Designing a nanobody against BLOC-1 subunit 1

A lone tryptophan, the only one in the sequence, sits on a helical surface of this target, biogenesis of lysosome-related organelles complex 1 subunit 1 from Cordycipitaceae. The binder is a 119-residue nanobody. All structures and binding effects here are inferred by computation, not observed in experiments.

Target sequence: MSGKVPPERMAELRRGSKLRQRLQEEIEDATQSVHSTEDNIRYHYQQLSYIQAYEVDPVKRHRDMAYWQSNINQLQAQMTTLQHRLSVAVQDLRDFEEATAEISERAGRDEQT

Starting nanobody: QWQLVESGGGLVQAGGSLRLSCTASGFPFRLYGVGWYRQTAGNEREWVAFIDYRGNTKYADSVKGRFTISRDNAKNTVYLQMNSLKPEDTAVYYCAAVPGSNPDRPAYWGQGTPVTVSS

Here is the predicted structure of the unmutated complex.
């Protein structure tokens, strides 16, 4: 850690560190939500498969399968939203890291010259 | 944004009761099970109670007969009624969304609510 960073530059670094932290938290939250939704979709497909294999009444089978498929459709729509959210957060962090690396690289060259 | 918010924790005398709430937003709550877990300092989280999306319940042996889990899908809320509380129940209590019926696989966590049971 440099012991001679001016106060206003310290404020910029702290704001950037907070932004990086918020982006990392958003990625973790979106990733956890994607995994949760994937697991629940898998569970619902298992239930659908059980009905296909073991329900012998064709009216009840059709009705129960439509119920499970409707739930799957709702989870899949949520997945699309979550995947978009995750993609945006990942790109925002990459953009932030590229901008930060350029600033740090210029500061390092200026100090050596 | 998925959100699970626990509330209702606090300080209570041994033998007393508390009711915890877990309120969800931002996801299809009615399609998920909800588990309650608790954690003391320096230990892993311990499963306490579970309710699946159909309303079927399971409990850890240490709380059977004293704790009751229930859900209200209209309010996106799961409750944990804790009766006959013991000092050993002191912990931070967390709720989690659980796909399917397996409370060993929690997938999305709340922030926790502290419970202290004094003797």
């Amino acid at each position: 850690m440099s012991g001679k960073v001016p106060p206003e530059r310290m404020a910029e670094l702290r704001r950037g560190s907070k932004l990086r932290q918020r982006l990392q938290e958003e990625i973790e939250d979106a990733t956890q939500s994607v995994h949760s939704t994937e697991d629940n979709i898998r569970y619902h497909y298992q239930q659908l498969s059980y009905i296909q294999a073991y329900e012998v009444d064709p009216v009840k089978r059709h009705r129960d399968m439509a119920y499970w498929q409707s739930n799957i459709n709702q989870l899949q729509a949520q997945m699309t939203t979550l995947q978009h959210r995750l993609s945006v957060a990942v790109q925002d962090l990459r953009d932030f890291e590229e901008a930060t690396a350029e600033i740090s690289e210029r500061a390092g060259r200026d100090e050596q010259t | 944004q998925w959100q699970l918010v626990e509330s209702g924790g606090g300080l209570v005398q041994a033998g007393g009761s508390l009711r915890l709430s877990c309120t969800a937003s931002g996801f299809p709550f009615r399609l998920y099970g909800v588990g309650w877990y608790r954690q003391t300092a320096g230990n892993e989280r311990e499963w306490v109670a579970f309710i699946d999306y159909r309303g079927n319940t399971k409990y850890a042996d240490s709380v059977k007969g004293r704790f009751t889990i229930s859900r209200d899908n209209a309010k996106n809320t799961v409750y944990l009624q804790m009766n006959s509380l013991k000092p050993e129940d002191t912990a931070v209590y967390y709720c989690a969304a659980v796909p399917g019926s397996n409370p060993d696989r929690p997938a999305y966590w709340g922030q926790g609510t502290p419970v202290t049971v004094s003797s």

Numbering is sequential along each chain, not by an antibody scheme. Every substitution is in the binder, and each mutant is built on and compared with the running best, initially the starting nanobody.

1. Is Y32→R/G100→I an improvement on the running best? Prediction: No, a step backward. CDR1 trades an aromatic ring for a positive charge, and CDR3 trades a flexible glycine for a branched side chain. Neither design can be placed reliably on the target, so contacts cannot explain the result. The starting nanobody stays.

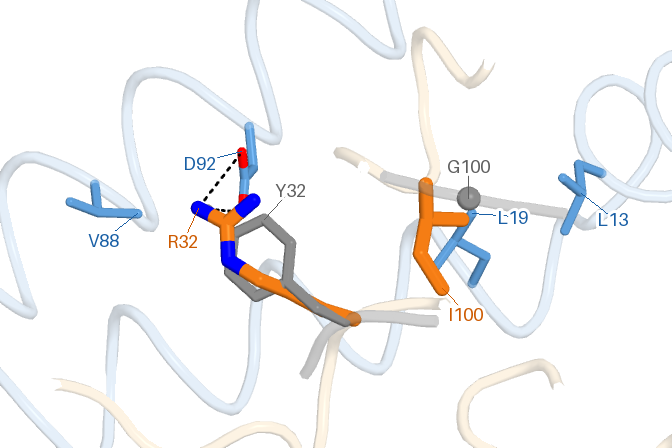
Y32→R/G100→I near target L13, L19, V88 and D92, with the old binder laid onto the new pose, old side chains gray, new ones orange and target residues blue. Only one of the repeated predictions is pictured each time, with dashes for its possible hydrogen bonds; the text goes by what most predictions agree on, which may be fewer bonds.

2. Does the P99→N/Y108→S mutant bind more tightly or more loosely? Prediction: More loosely. CDR3 gives up a rigid proline and a large ring for small polar side chains. There is again no trustworthy binding position to explain why, and both substitutions are dropped.

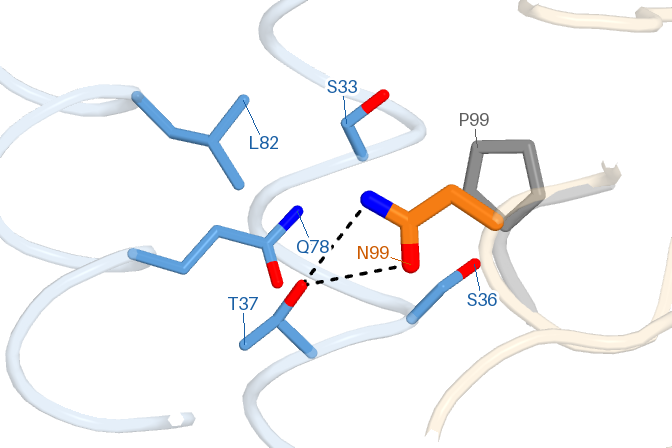
P99→N near target S33, S36, T37, Q78 and L82, with the old binder laid onto the new pose.

3. With F29→L/G100→N/S101→N/A107→S, would the binder hold the target more firmly? Prediction: Yes, more firmly. A defined interface now appears. In CDR3, N100 and N101 both rest against target Y43. Binder S107 touches and hydrogen-bonds to target S36 and makes a backbone hydrogen bond to target Q32, while L29 in CDR1 has no lasting contact. Small, neutral polar side chains seem to suit this polar helix, though no single substitution can take the credit. All four are carried forward.

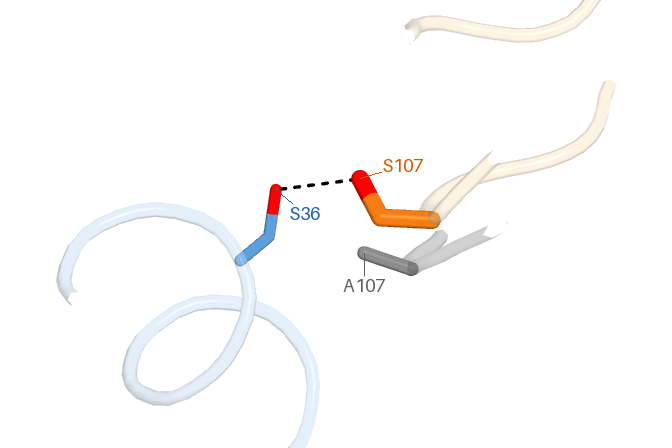
A107→S beside target S36.

4. How would Y53→F change the interaction with the target? Prediction: It would strengthen it. In CDR2, Y53 lies against target Y43 and W68, and F53 keeps both contacts while adding target H44. Only a hydroxyl is removed, which may let the ring settle more closely among these aromatic residues. This mutant becomes the running best.

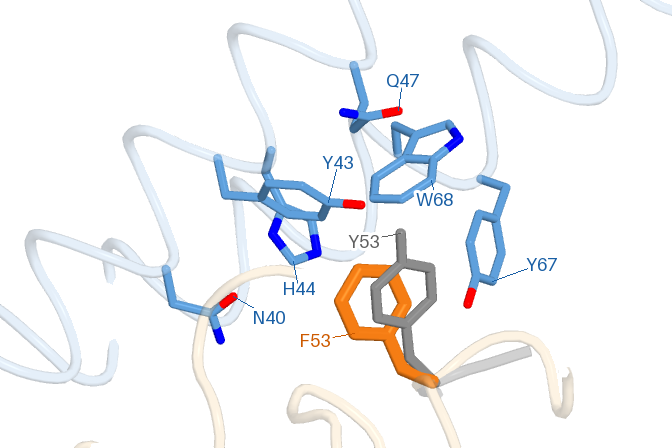
Y53→F among target N40, Y43, H44, Q47, Y67 and W68.

5. Which word fits binding after N100→D, stronger or weaker? Prediction: Weaker, by a wide margin. Binder N100 leans on target Y43, and with aspartate the nanobody has no dependable placement. The two side chains are nearly the same shape, so the likely cause is the negative charge or the loss of the amide's hydrogen-bond donor. N100 stays.

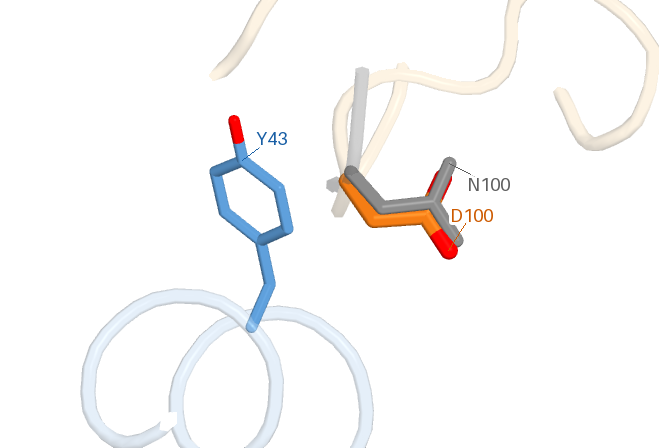
N100→D beside target Y43.

6. Does P28→Y/Y32→L/F53→T/N101→I improve on the running best? Prediction: No, it is a large step backward. Binder P28 only grazes target Q78, but Y32 hydrogen-bonds to that residue and presses against target N40. Binder F53 meets target Y43, H44 and W68, and N101 also meets Y43. The mutant has no clear binding position, perhaps because all three loops are disturbed at once, and it is discarded.

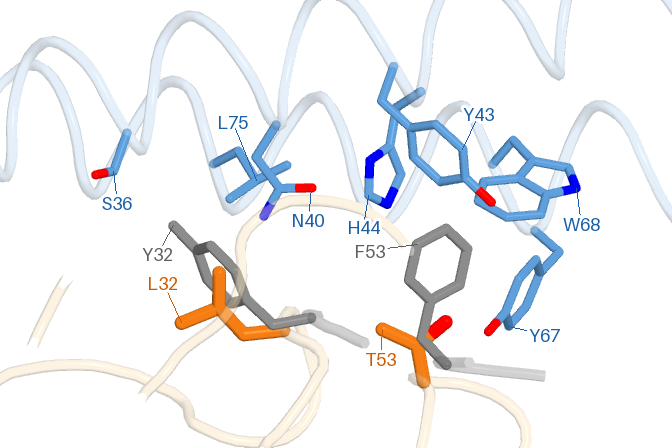
F53→T/Y32→L near target N40, Y43, H44, W68 and L75.

7. Does F53→Y/N101→G/R105→N/S107→A make binding tighter or looser? Prediction: Neither; the mutant binds about as well. Y53 keeps all three partners of F53, so the hydroxyl does not always prevent contact with target H44. G101 only brushes target Y43, and position 105 has no steady contact either way. A107 loses the serine's contacts with target S36 but has a backbone hydrogen bond to target Q32. Binder W2, N100 and Y108 also lose their links to target S36, Y43 and D29, respectively. The contacts do not explain why these losses cost so little. The running best is unchanged.

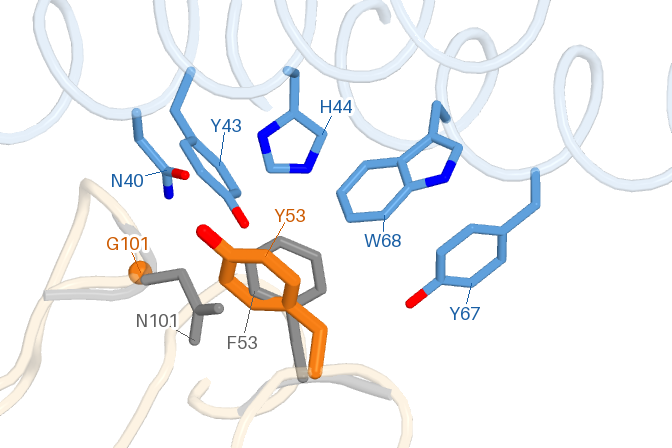
F53→Y/N101→G among target N40, Y43, H44, Y67 and W68.

8. Would F27→I/L31→V/R54→F/Y108→F give the binder a firmer hold? Prediction: No, a far weaker one. Beforehand, binder F27 skims target Q78, and L31 nestles against target N71 and L75, with a backbone hydrogen bond to target N40. Binder Y108 hydrogen-bonds to target D29 and touches Q32. Replacing R54 removes a positive charge near target K60, but any relief appears to be outweighed. The mutant cannot be placed with confidence, and none of its substitutions is kept.

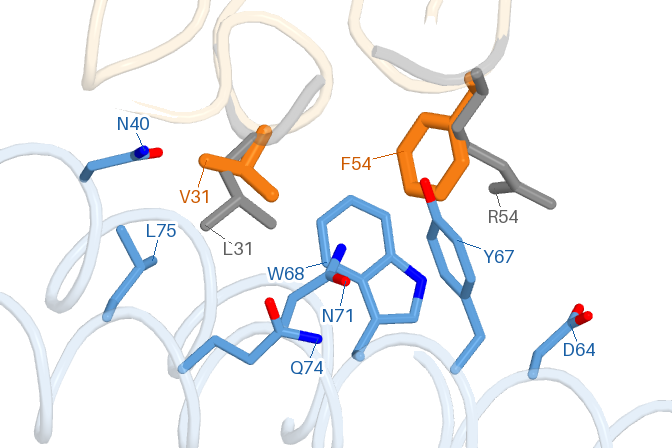
L31→V/R54→F laid onto the earlier design's pose, near target N40, D64, Y67, N71 and L75.

9. What would L31→T do to the interaction? Prediction: It would weaken it greatly. The model no longer settles on a binding position. Threonine could in principle keep the backbone hydrogen bond to target N40, but it is shorter, more polar and branched nearer the backbone. It probably cannot fill the space that leucine occupies against target N71 and L75. L31 stays.

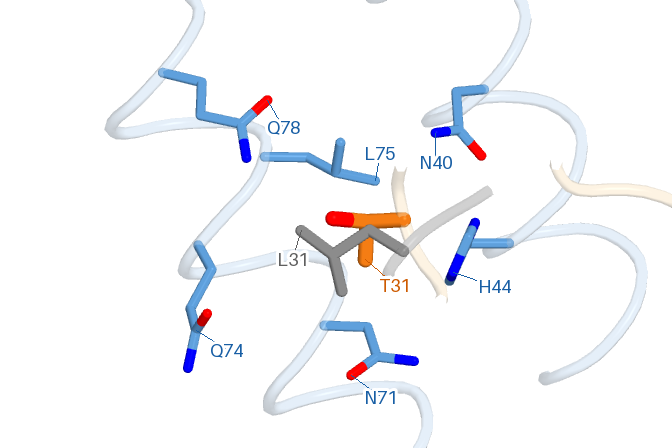
L31→T among target N40, H44, N71, Q74, L75 and Q78.

10. Is binding stronger or weaker with R30→F/Y32→V/F53→H/N100→D? Prediction: Much weaker. The mutant lacks the side chains that hydrogen-bond to target Q74 and Q78, binder R30 and Y32, and alters two residues touching target Y43. It has no reliable placement and is dropped. Since N100→D is very damaging alone, the result says little about the other three substitutions.

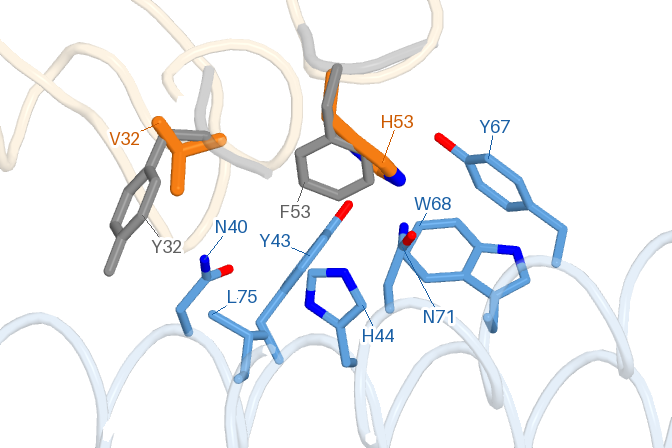
F53→H/Y32→V laid onto the earlier design's pose, near target N40, Y43, H44, W68 and L75.

11. Is Y108→I an improvement on the running best? Prediction: No, roughly equal. At the end of CDR3, Y108 hydrogen-bonds to target D29 and lies against Q32, whereas I108 just reaches target S36. Binder W2 and S107 also stop packing against S36, and binder Y32 against target N40. The bond to D29 seems dispensable, though the contacts leave this tolerance unexplained. Y108 is retained.

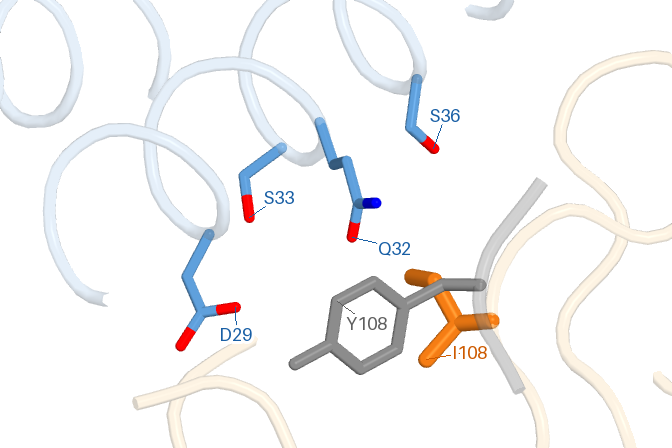
Y108→I beside target D29, Q32, S33 and S36.

12. Does the N100→D/N101→L mutant bind more tightly or more loosely? Prediction: Far more loosely. Both CDR3 asparagines that rest on target Y43 are replaced, and no credible binding position remains. The aspartate could account for the whole loss, so leucine evidently fails to rescue it but is not shown to be harmful itself. Both asparagines stay.

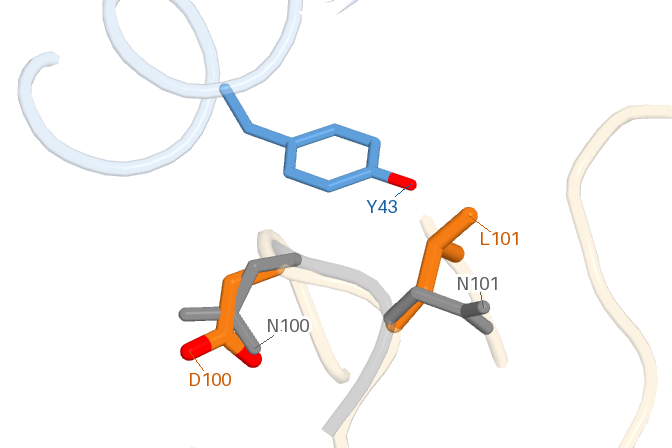
N101→L/N100→D beside target Y43.

13. With Y32→N/F53→V/R54→I/N101→L, would the binder hold on more firmly? Prediction: No, much less firmly. The binder loses one ring against target N40 and Q78, another against target Y43, H44 and W68, and an amide against Y43. Removing the charge near target K60 does not compensate, and the placement becomes uncertain. Lost packing is a plausible cause, but the four effects cannot be separated. The mutant is set aside.

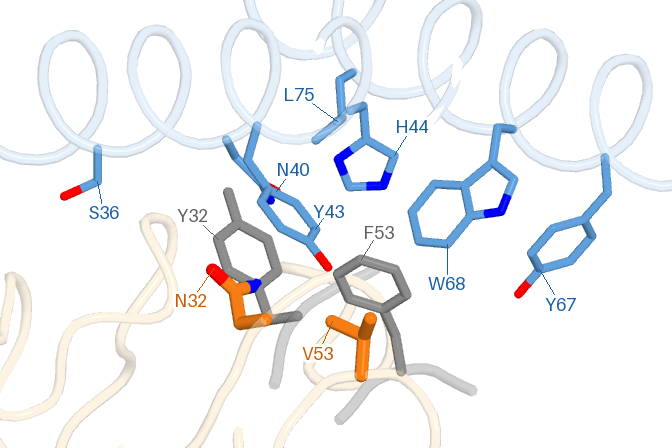
F53→V/Y32→N near target N40, Y43, H44, W68 and L75.

14. How would Y32→F/N100→G change the interaction? Prediction: It would weaken it sharply. Phenylalanine keeps the ring that meets target N40 but has no hydroxyl to offer target Q78. Glycine removes the side chain against target Y43 and may loosen CDR3. Either change could explain why the mutant has no well-defined position, and neither is kept.

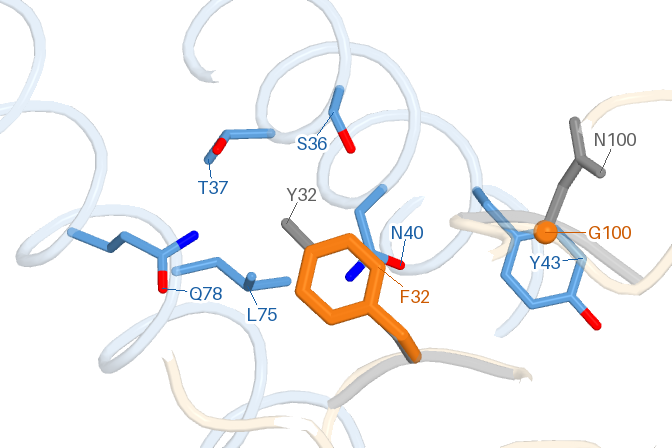
Y32→F/N100→G laid onto the earlier design's pose, near target N40, Y43, L75 and Q78.

15. Which describes binding after Y32→I, stronger or weaker? Prediction: Far weaker. This substitution alone leaves the nanobody without a dependable placement. Isoleucine is hydrophobic, but it has neither a flat ring to lay against target N40 nor a hydroxyl for target Q78. The site appears to need more than nonpolar bulk, and Y32 stays.

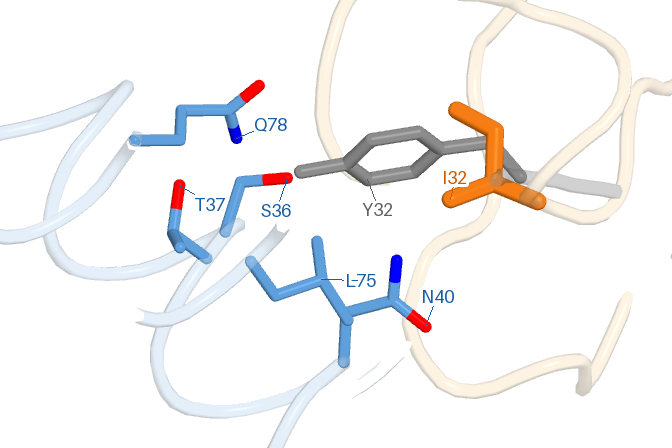
Y32→I laid onto the earlier design's pose, near target S36, T37, N40, L75 and Q78.

16. Does P28→T/F53→L improve on the running best? Prediction: Yes, it is an improvement. T28, like the proline, only grazes target Q78. L53 keeps the contact with target W68 but gives up Y43 and H44, while binder R30 gains a hydrogen bond to target N71. Position 53 evidently does not need a ring, and replacing the proline may let CDR1 adjust, although neither effect is isolated. Both substitutions are carried forward.

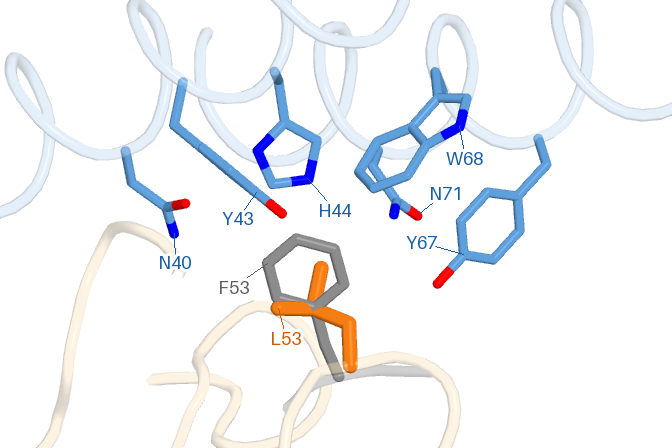
F53→L among target N40, Y43, H44, Y67, W68 and N71.

17. Does L53→H/R54→S/N101→Q/S107→G make binding tighter or looser? Prediction: Looser. H53 still meets target W68, and Q101 still meets target Y43. In the running best, however, R54 now forms a salt bridge with target D64 and lies along Y67, and serine does neither. G107 has only a backbone hydrogen bond to target S36, losing the packing there and the bond to target Q32. The losses at 54 and 107 may outweigh new contacts from binder Y32 to target L75 and binder P99 to target S36. The mutant is dropped.

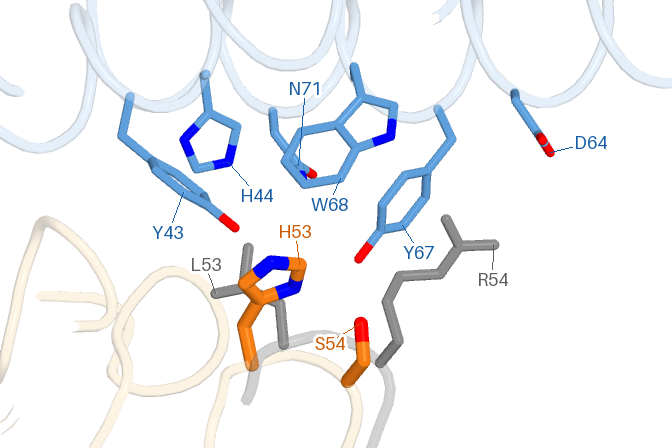
L53→H/R54→S among target Y43, H44, D64, Y67, W68 and N71.

18. Would S107→L make the binder hold the target more firmly? Prediction: No, less firmly. Leucine keeps the backbone hydrogen bond to target Q32 and still touches S36, but loses the serine's hydrogen bond to it. Binder W2 also parts from target S36, and binder Y108 loses its bond to target D29. Because alanine is tolerated in mutant 7, albeit with other changes, extra bulk may matter more than the missing hydroxyl. S107 stays.

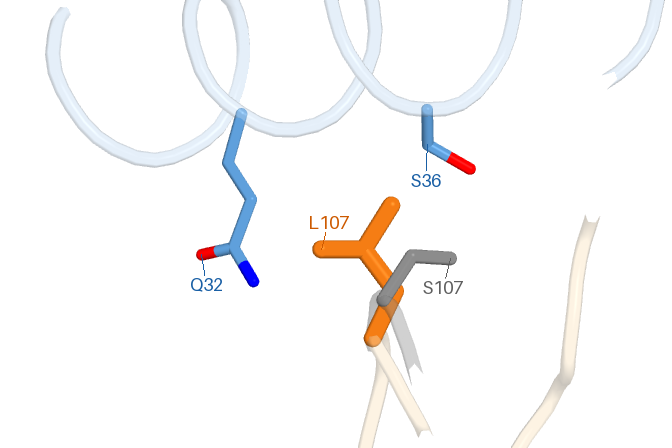
S107→L beside target Q32 and S36.

19. How would Y32→G affect the interaction? Prediction: It would weaken it severely. Glycine removes the whole side chain that lies against target N40 and hydrogen-bonds to target Q78, and no convincing binding position remains. As with isoleucine, the result suggests that this spot depends on tyrosine's shape, its hydroxyl or both. Y32 is kept.

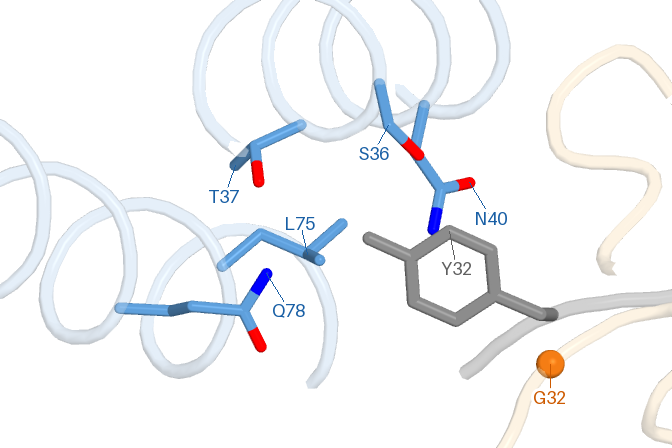
Y32→G laid onto the earlier design's pose, near target S36, T37, N40, L75 and Q78.

The overall best is mutant 16, which differs from the start by P28→T/F29→L/Y53→L/G100→N/S101→N/A107→S. It is predicted to bind far better than the starting nanobody, with moderate confidence in the modelled interface.

Final nanobody: QWQLVESGGGLVQAGGSLRLSCTASGFTLRLYGVGWYRQTAGNEREWVAFIDLRGNTKYADSVKGRFTISRDNAKNTVYLQMNSLKPEDTAVYYCAAVPNNNPDRPSYWGQGTPVTVSS

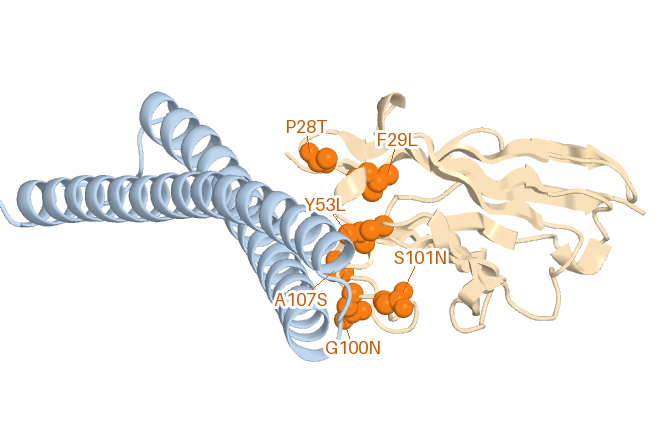
The whole final complex, with the target pale blue, the binder pale orange and side chains that differ from the start as orange spheres.

The predictions favor a binder that meets these helices with all three loops. The clearest preferences are binder L31 against target N71 and L75, binder Y32 bridging target N40 and Q78, and a neutral amide, binder N100, against target Y43. Single substitutions at each cause large predicted losses.

With less direct support, they favor leucine at binder position 53 against target W68, arginine at 54 beside target D64 and Y67, asparagine at 101 against target Y43, and a small residue such as serine at 107 beside target S36. Binder R30 adds hydrogen bonds to target N71 and Q74, while P99 and framework W2 add packing, though none is tested alone. Position 108 accepts isoleucine as well as tyrosine. The changes to avoid, on these predictions, are a shorter polar side chain at 31, loss of the tyrosine at 32, a negative charge at 100 and hydrophobic bulk at 107.